# Recognising a strand and its neighbouring helices on flavodoxin I

The most distinctive residue of this site is a threonine that offers a binder its backbone. It lies on a β-strand of flavodoxin I from Bacillales, flanked by helices that mix arginines with nonpolar side chains. Structures and outcomes here are computed rather than measured, with each edit's effect inferred from how a model rates the interface.

The target: MNYKSLKAAIIYASSTGNTLDLAGILQSCFRDFGVEPDLYNAREFRAEGLADLDFAVVATYTWGSGEIPKEMKQVYEAFEQHEVKHLITGAAGTGDRFYPYFCGAVDEFRDMLFVHTNLAATLKIELTPQDKDHERCRQFVKALLARMAI

The starting binder, a 77-residue minibinder: MSSSKEAEKVMEPFDETLQEILDVPDKEKNKETILILMEIGLKELKELYEEGDEDVSKEDVEEAEKLLEEYKEEISQ

Co-folded model of the target and the binder:
Amino acid sequence: MNYKSLKAAIIYASSTGNTLDLAGILQSCFRDFGVEPDLYNAREFRAEGLADLDFAVVATYTWGSGEIPKEMKQVYEAFEQHEVKHLITGAAGTGDRFYPYFCGAVDEFRDMLFVHTNLAATLKIELTPQDKDHERCRQFVKALLARMAI
Amino acid sequence: MSSSKEAEKVMEPFDETLQEILDVPDKEKNKETILILMEIGLKELKELYEEGDEDVSKEDVEEAEKLLEEYKEEISQ
Repeated sequence: MNYKSLKAAIIYASSTGNTLDLAGILQSCFRDFGVEPDLYNAREFRAEGLADLDFAVVATYTWGSGEIPKEMKQVYEAFEQHEVKHLITGAAGTGDRFYPYFCGAVDEFRDMLFVHTNLAATLKIELTPQDKDHERCRQFVKALLARMAI
Repeated sequence: MSSSKEAEKVMEPFDETLQEILDVPDKEKNKETILILMEIGLKELKELYEEGDEDVSKEDVEEAEKLLEEYKEEISQ
């Protein structure tokens, strides 16, 4: 299979920039393996594109008491309603351990994506990604790519 | 740095990081994912050894091969 023909999307929502930084690192990790992902702000994402993807990553921050932010609700509904069970997915995000339900939005996406997609991995980052988090991002992307051979 | 430590380093990040990242409900697919990643890591380790990398010994390769075979046997039960 030609790696350069694989289609991947990273769909992100960011409030203070931490999750955008995470999405950028994940994009770089995909590129290191020869996959060029499309990067979508959640507000720009359209559900019609899901069927054409090989991989999709949700990168979200957490709102309130462990909740999905408003701009991610339509992304959540798109996956829930389209039943793309062979689409390989990952749920990633940023959070603050000071608050209860650290990265609760990642847990919400994880549980939904498990039911409706081929969920391969999760990744929870505290605040802005640090140097140690770059290797974690690389391993997350490798797990998605490895799921393709199953 | 000993040759056994290089083999452990190749496999160590997968064990610790993979446990965190593969905390998803599909336990059987997680086992297959780990197997695939170990096979890739072994191939890369062998390539480094064949290229004459000073940090990779024949013993490192042999230990990684043993760990892979032990894992294969574990998951076949």

The threonine is the target's T122, and its backbone hydrogen-bonds to that of binder I21. The binder's first helix also meets the target's R136, Q139 and F140. The loop that follows crosses target F114 and L119 to A121, and the second helix lies along the target's C-terminal stretch from K142 to I150. Each candidate is made from the running best, initially the starting binder, and compared with it.

## The binder's loop and its flanks

The interface after D26K/T33N is predicted to be far less stable. The binder's D26 only grazes target F114, while T33 rests against target A143. The edits reverse a loop charge and put a polar amide opposite a small nonpolar residue. Either might be costly, but the model cannot place this candidate reliably, so its new contacts are unknown.

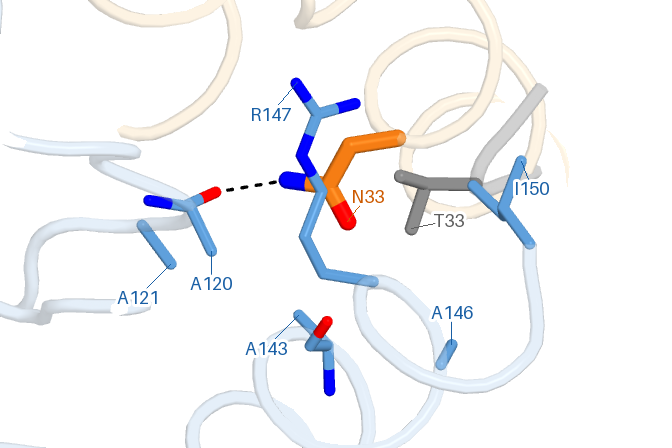
T33N near target A143, A146 and R147, with the old side chain gray, the new one orange and target residues blue. Dashes in these pictures mark polar contacts in a single prediction; the discussion ignores those that don't recur across predictions.

The predicted effect of K29Y/N30E on binding is a large reduction. Binder K29 hydrogen-bonds to target N118 and lies along R147 despite their like charges, and N30 brushes the same arginine. Removing a positive charge and adding a negative one looks favorable here, yet no dependable complex emerges. Charge alone seems a poor guide.

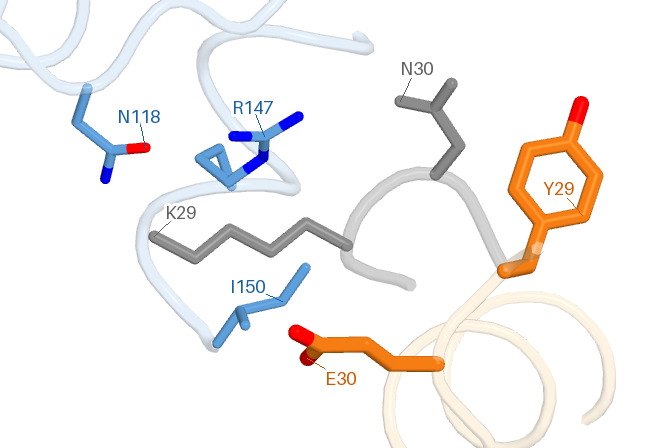
K29Y/N30E laid onto the earlier pose, with target N118, R147 and I150.

According to the prediction, F14I/D23E/P25R/I36E makes the binder much worse at holding the target. Binder F14 and D23 have little contact to lose, but P25 covers target F114, and I36 sits on A146, A149 and I150. Placing charges against both nonpolar patches is a plausible cause, though the candidate's position is unresolved.

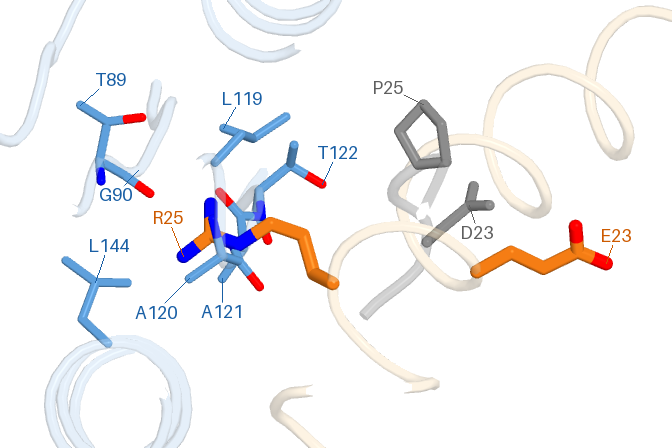
P25R and D23E on the earlier pose, beside target L119, A120, A121 and T122.

## Around the target's R136 and C-terminal helix

The bottom line on E20L/D26A is much poorer predicted binding. Binder E20 forms a salt bridge with target R136, which leucine cannot do, whereas D26 has only a glancing contact with F114. With no trustworthy model of the complex, the missing ion pair is only the likelier explanation.

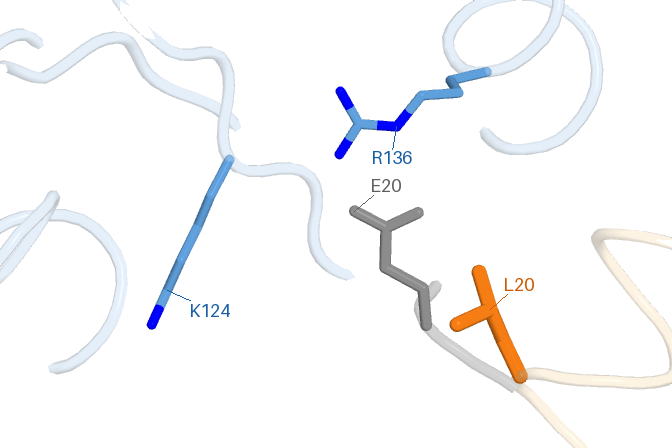
E20L on the earlier pose, with target K124 and R136.

The K29I/I36W variant is predicted to bind far worse than the running best, and its placement is uncertain. Isoleucine lacks the amino group that binder K29 offers to target N118. Tryptophan brings a broad double ring to the patch of target A146, A149 and I150, where it may fit poorly.

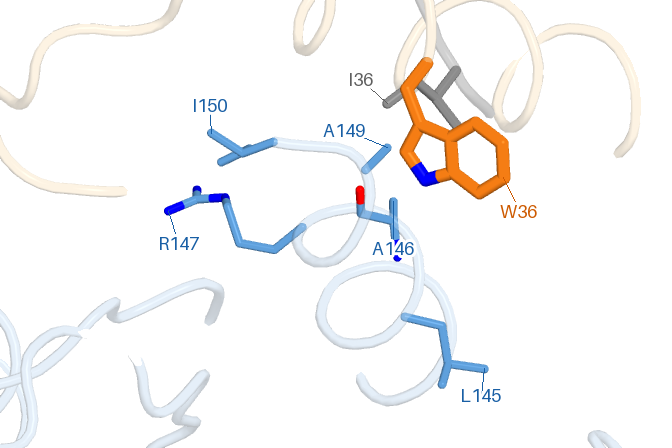
I36W facing target A146, A149 and I150.

After L22T/P25W, the modelled interface is much less stable. Binder L22 only skims target A120 and A143, while P25 lies against F114. Tryptophan could in principle stack on that ring, but no convincing arrangement appears. Proline restricts the backbone, so its loss may unsettle the loop.

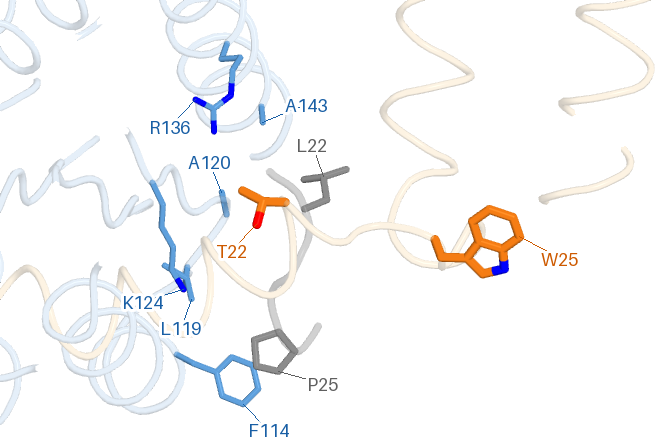
P25W and L22T on the earlier pose, near target F114, L119 and A120.

Judged against the running best, E20L/K29P brings a large reduction in predicted binding, with no reliable docking. The binder again gives up its acid beside target R136. It also trades the lysine that reaches target N118 for a proline, which could disturb the second helix.

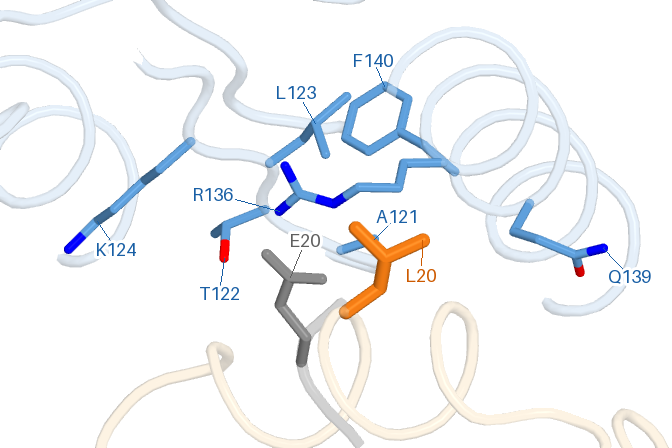
E20L near target T122, K124 and R136.

The prediction has T17M/E20F making the binder plainly worse at holding the target. Both original residues meet target R136, T17 by contact and E20 by charge. Methionine and phenylalanine could lie along an arginine, but neither supplies a counter-charge. That may explain the loss, although the new geometry is unsettled.

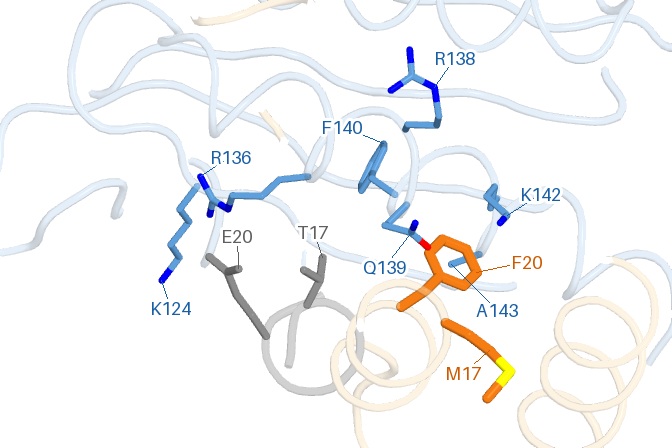
E20F and T17M on the earlier pose, with target R136, Q139 and F140.

## The nonpolar patches at F114 and I150

For P25M/I36V, the bottom line is much poorer predicted binding and an undetermined placement. Both edits keep nonpolar character, so shape may be the issue. Methionine is more flexible than the binder proline on target F114, and valine offers less surface than isoleucine to target A146, A149 and I150.

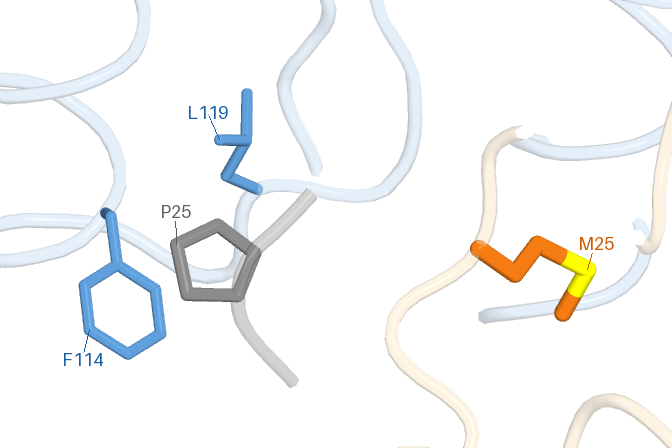
P25M on the earlier pose, with target F114 and L119.

According to the prediction, the F14Q/E20Y/K29W/T33F variant binds far worse than the running best. Binder F14 has no lasting contact, but aromatic rings replace the partners of target R136, N118 and A143. Lost polar bonds or crowding could be responsible, and the model yields no firm structure to decide between them.

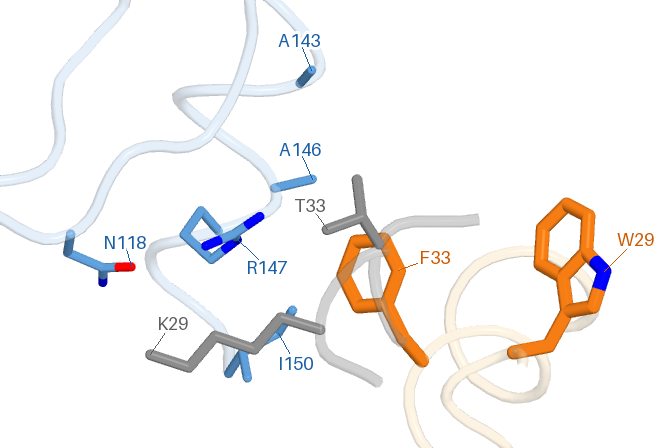
T33F and K29W on the earlier pose, near target N118, A143 and R147.

The interface after V24A/E32L is expected to be far less stable. Binder V24 fits against target L119, A120 and A121, and alanine would cover less of them. Leucine seems a reasonable replacement for E32 against target I150, which points to the shortened valine, although the complex is too uncertain to confirm this.

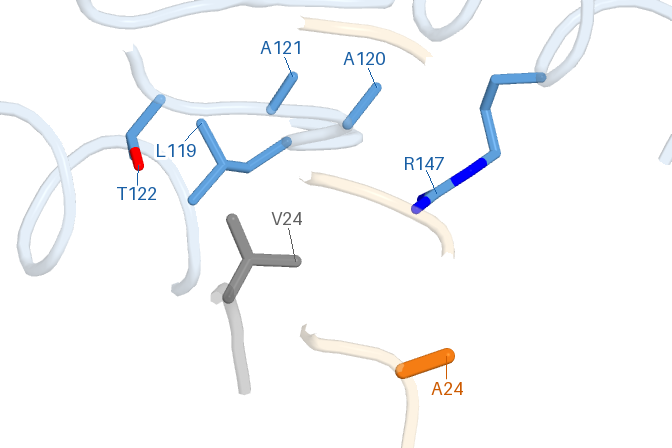
V24A on the earlier pose, with target L119, A120 and A121.

The computed effect of P25L/N30W is a large reduction in binding, again without a credible placement. Binder N30 only brushes target R147, while P25 sits on F114. Arginine, tryptophan, methionine and leucine have now all replaced this proline in weaker candidates. Its rigid ring may matter, though each change came with other edits.

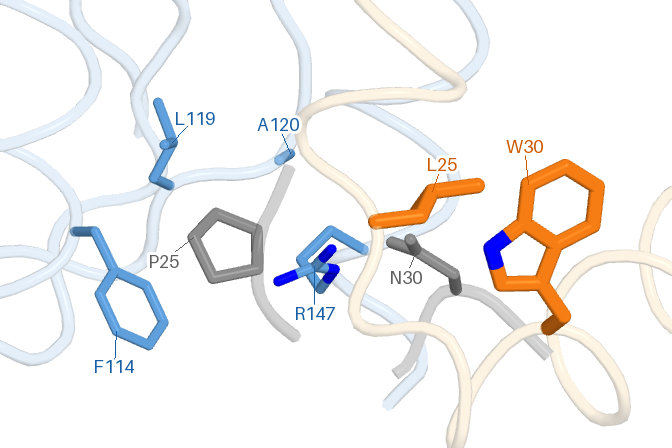
P25L/N30W on the earlier pose, near target F114, L119 and R147.

## Along the binder's two helices

According to the prediction, E8K/F14L/T17I/I36Y makes the binder much better at holding the target. Binder I17 keeps the threonine's contact with target R136 and adds Q139, plausibly because its hydrocarbon suits the aliphatic stems of those residues. Y36 covers target A146, A149 and I150 as isoleucine did, and its single flat ring may suit this shallow patch. Positions 8 and 14 make no steady contact before or after.

Elsewhere, binder D23 gains a salt bridge to target R110 while approaching the like-charged D107, and D26 settles against F114. Binder K29 loses its hydrogen bond to target N118, so that bond appears dispensable, and eases away from the charge of R147. No single edit can take the credit, and all four carry forward in the new running best.

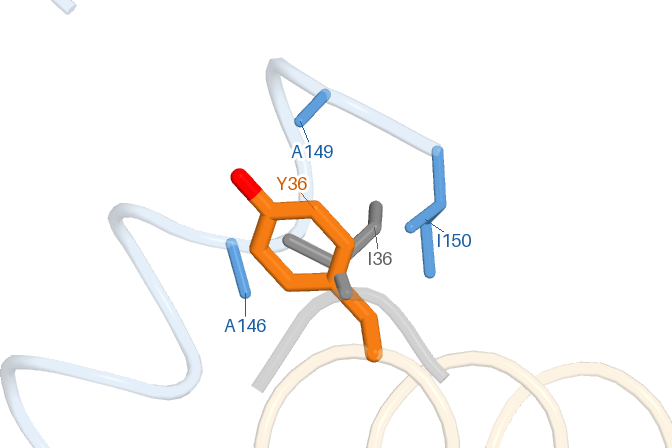
I36Y against target A146, A149 and I150.

The bottom line on P13E/E20D is plainly improved predicted binding. Binder D20 keeps the salt bridge to target R136 with a shorter, less flexible side chain. Position 13 stays clear of the target, though removing a proline may steady the first helix.

Binder K29 returns toward the charge of target R147 and hydrogen-bonds to the backbone of I150. Binder T33 shifts from target A143 to I150, and V24 leaves A121. The gain cannot be divided between the edits, and both join the running best.

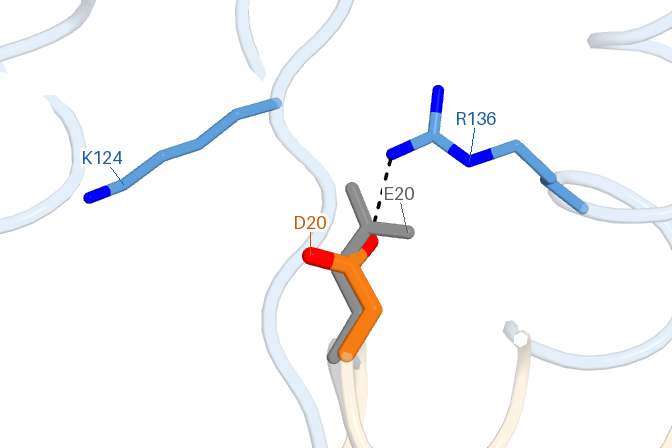
E20D with target K124 and R136.

The I34L/I40F variant is predicted to bind plainly better than the running best. Where binder I40 hardly reaches target K142, F40 lies against it, and an aromatic face is a good partner for a lysine's long chain. Position 34 has no steady target contact in either form, but leucine could help the helix itself. Both edits are kept.

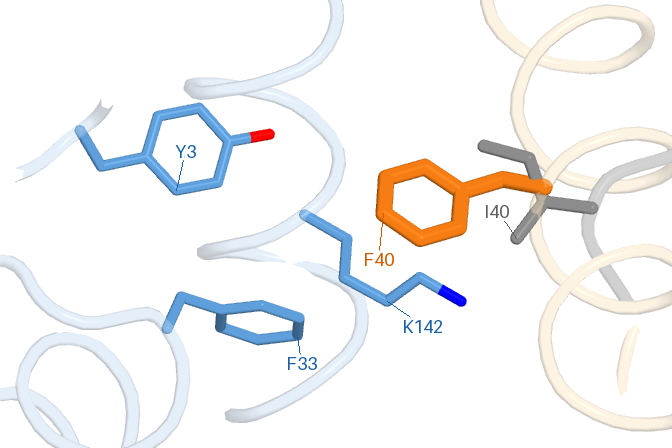
I40F near target Y3, F33 and K142.

With Q19K/K29L, the predicted interface is far less stable. Binder Q19 has no regular target partner, and K29 lies along target R147. Leucine would remove the repulsion between them, yet the model finds no assured binding position. The earlier contacts do not explain this loss.

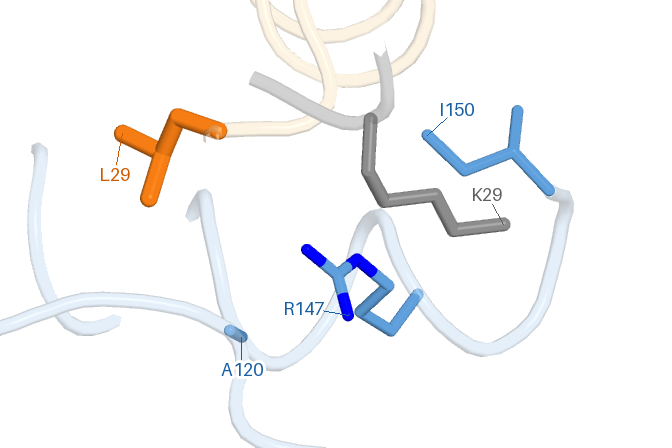
K29L on the earlier pose, with target A120, R147 and I150.

## From the target's R110 to its C-terminus

The effect of I17V/L18F/D23Y/F40Y on predicted binding is a large reduction. In the running best, binder I17 touches target E135, R136 and Q139, L18 touches Q139, and F40 meets K142. Binder D23 lies against target T122 and pairs with R110. Losing that salt bridge could hurt, as could trimming I17 or enlarging L18, but the candidate is too poorly placed to tell.

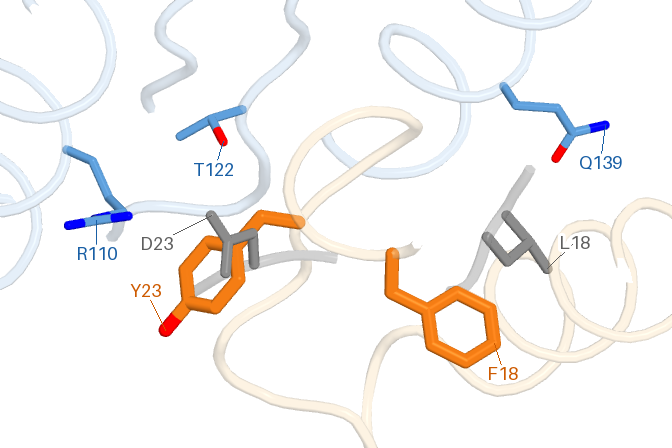
D23Y and L18F near target R110, T122 and Q139.

In the prediction, K29L/Y36I leaves the binder much worse at holding the target, with no clear docked structure. It removes the lysine beside target R147 and restores the original isoleucine opposite A146, A149 and I150. Since K29L also appears in another much weaker candidate, this does not establish the tyrosine's value.

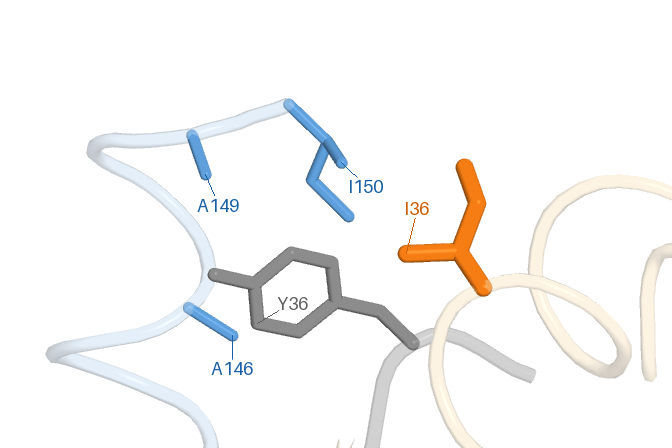
Y36I on the earlier pose, with target A146, A149 and I150.

The bottom line on I21L/D23E/V24A/F40M is much poorer predicted binding. Binder L21 keeps the backbone bond to target T122 and the contacts with Q139 and F140, and adds L123. Binder E23 stays near target D107, keeps the salt bridge to R110 and gains another to K124.

However, binder A24 scarcely reaches target L119, where valine covered F114, L119 and A120, and M40 lets go of K142. Binder L14 also loses its contact with target Q139, and I17 withdraws from E135 and R136. The lost packing plausibly outweighs the extra ion pair.

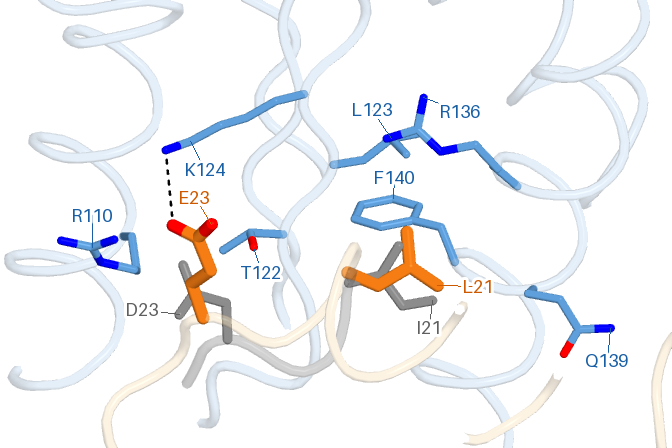
I21L and D23E among target R110, T122, L123, K124 and F140.

## The whole interface

The best design overall carries E8K/P13E/F14L/T17I/E20D/I34L/I36Y/I40F. It is predicted to bind far better than the starting binder, with a confidently modelled interface.

Its sequence: MSSSKEAKKVMEELDEILQDILDVPDKEKNKETLLYLMEFGLKELKELYEEGDEDVSKEDVEEAEKLLEEYKEEISQ

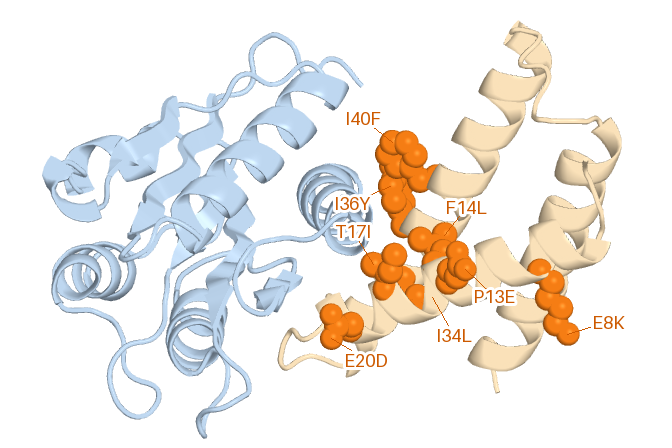
The final complex, with the target pale blue, the binder pale orange and side chains that differ from the start as orange spheres.

On the binder's first helix, the predictions favor I21, with its backbone bonded to target T122 and its side chain against Q139 and F140. Aliphatic L14, I17 and L18 gather around target Q139. Position 20 appears to need an acid for target R136, with aspartate in the best design.

In the binder's loop, they favor an acid at 23 for target R110, valine at 24 for L119 and A120, and proline at 25 for F114. On the second helix, they favor K29 beside target R147, a compact T33 against A143 and I150, and the rings of Y36 on the A146, A149 and I150 patch and F40 on K142. Binder L37 adds nonpolar contact there, and E44 pairs with target R138 and K142, although neither was varied.

The predictions argue against removing the acid at binder position 20, shrinking V24, replacing P25, or putting a charge at 36. They also discourage replacing K29, despite its like-charged neighbour. Because every edit came with others, these preferences are inferred from combinations rather than established one position at a time.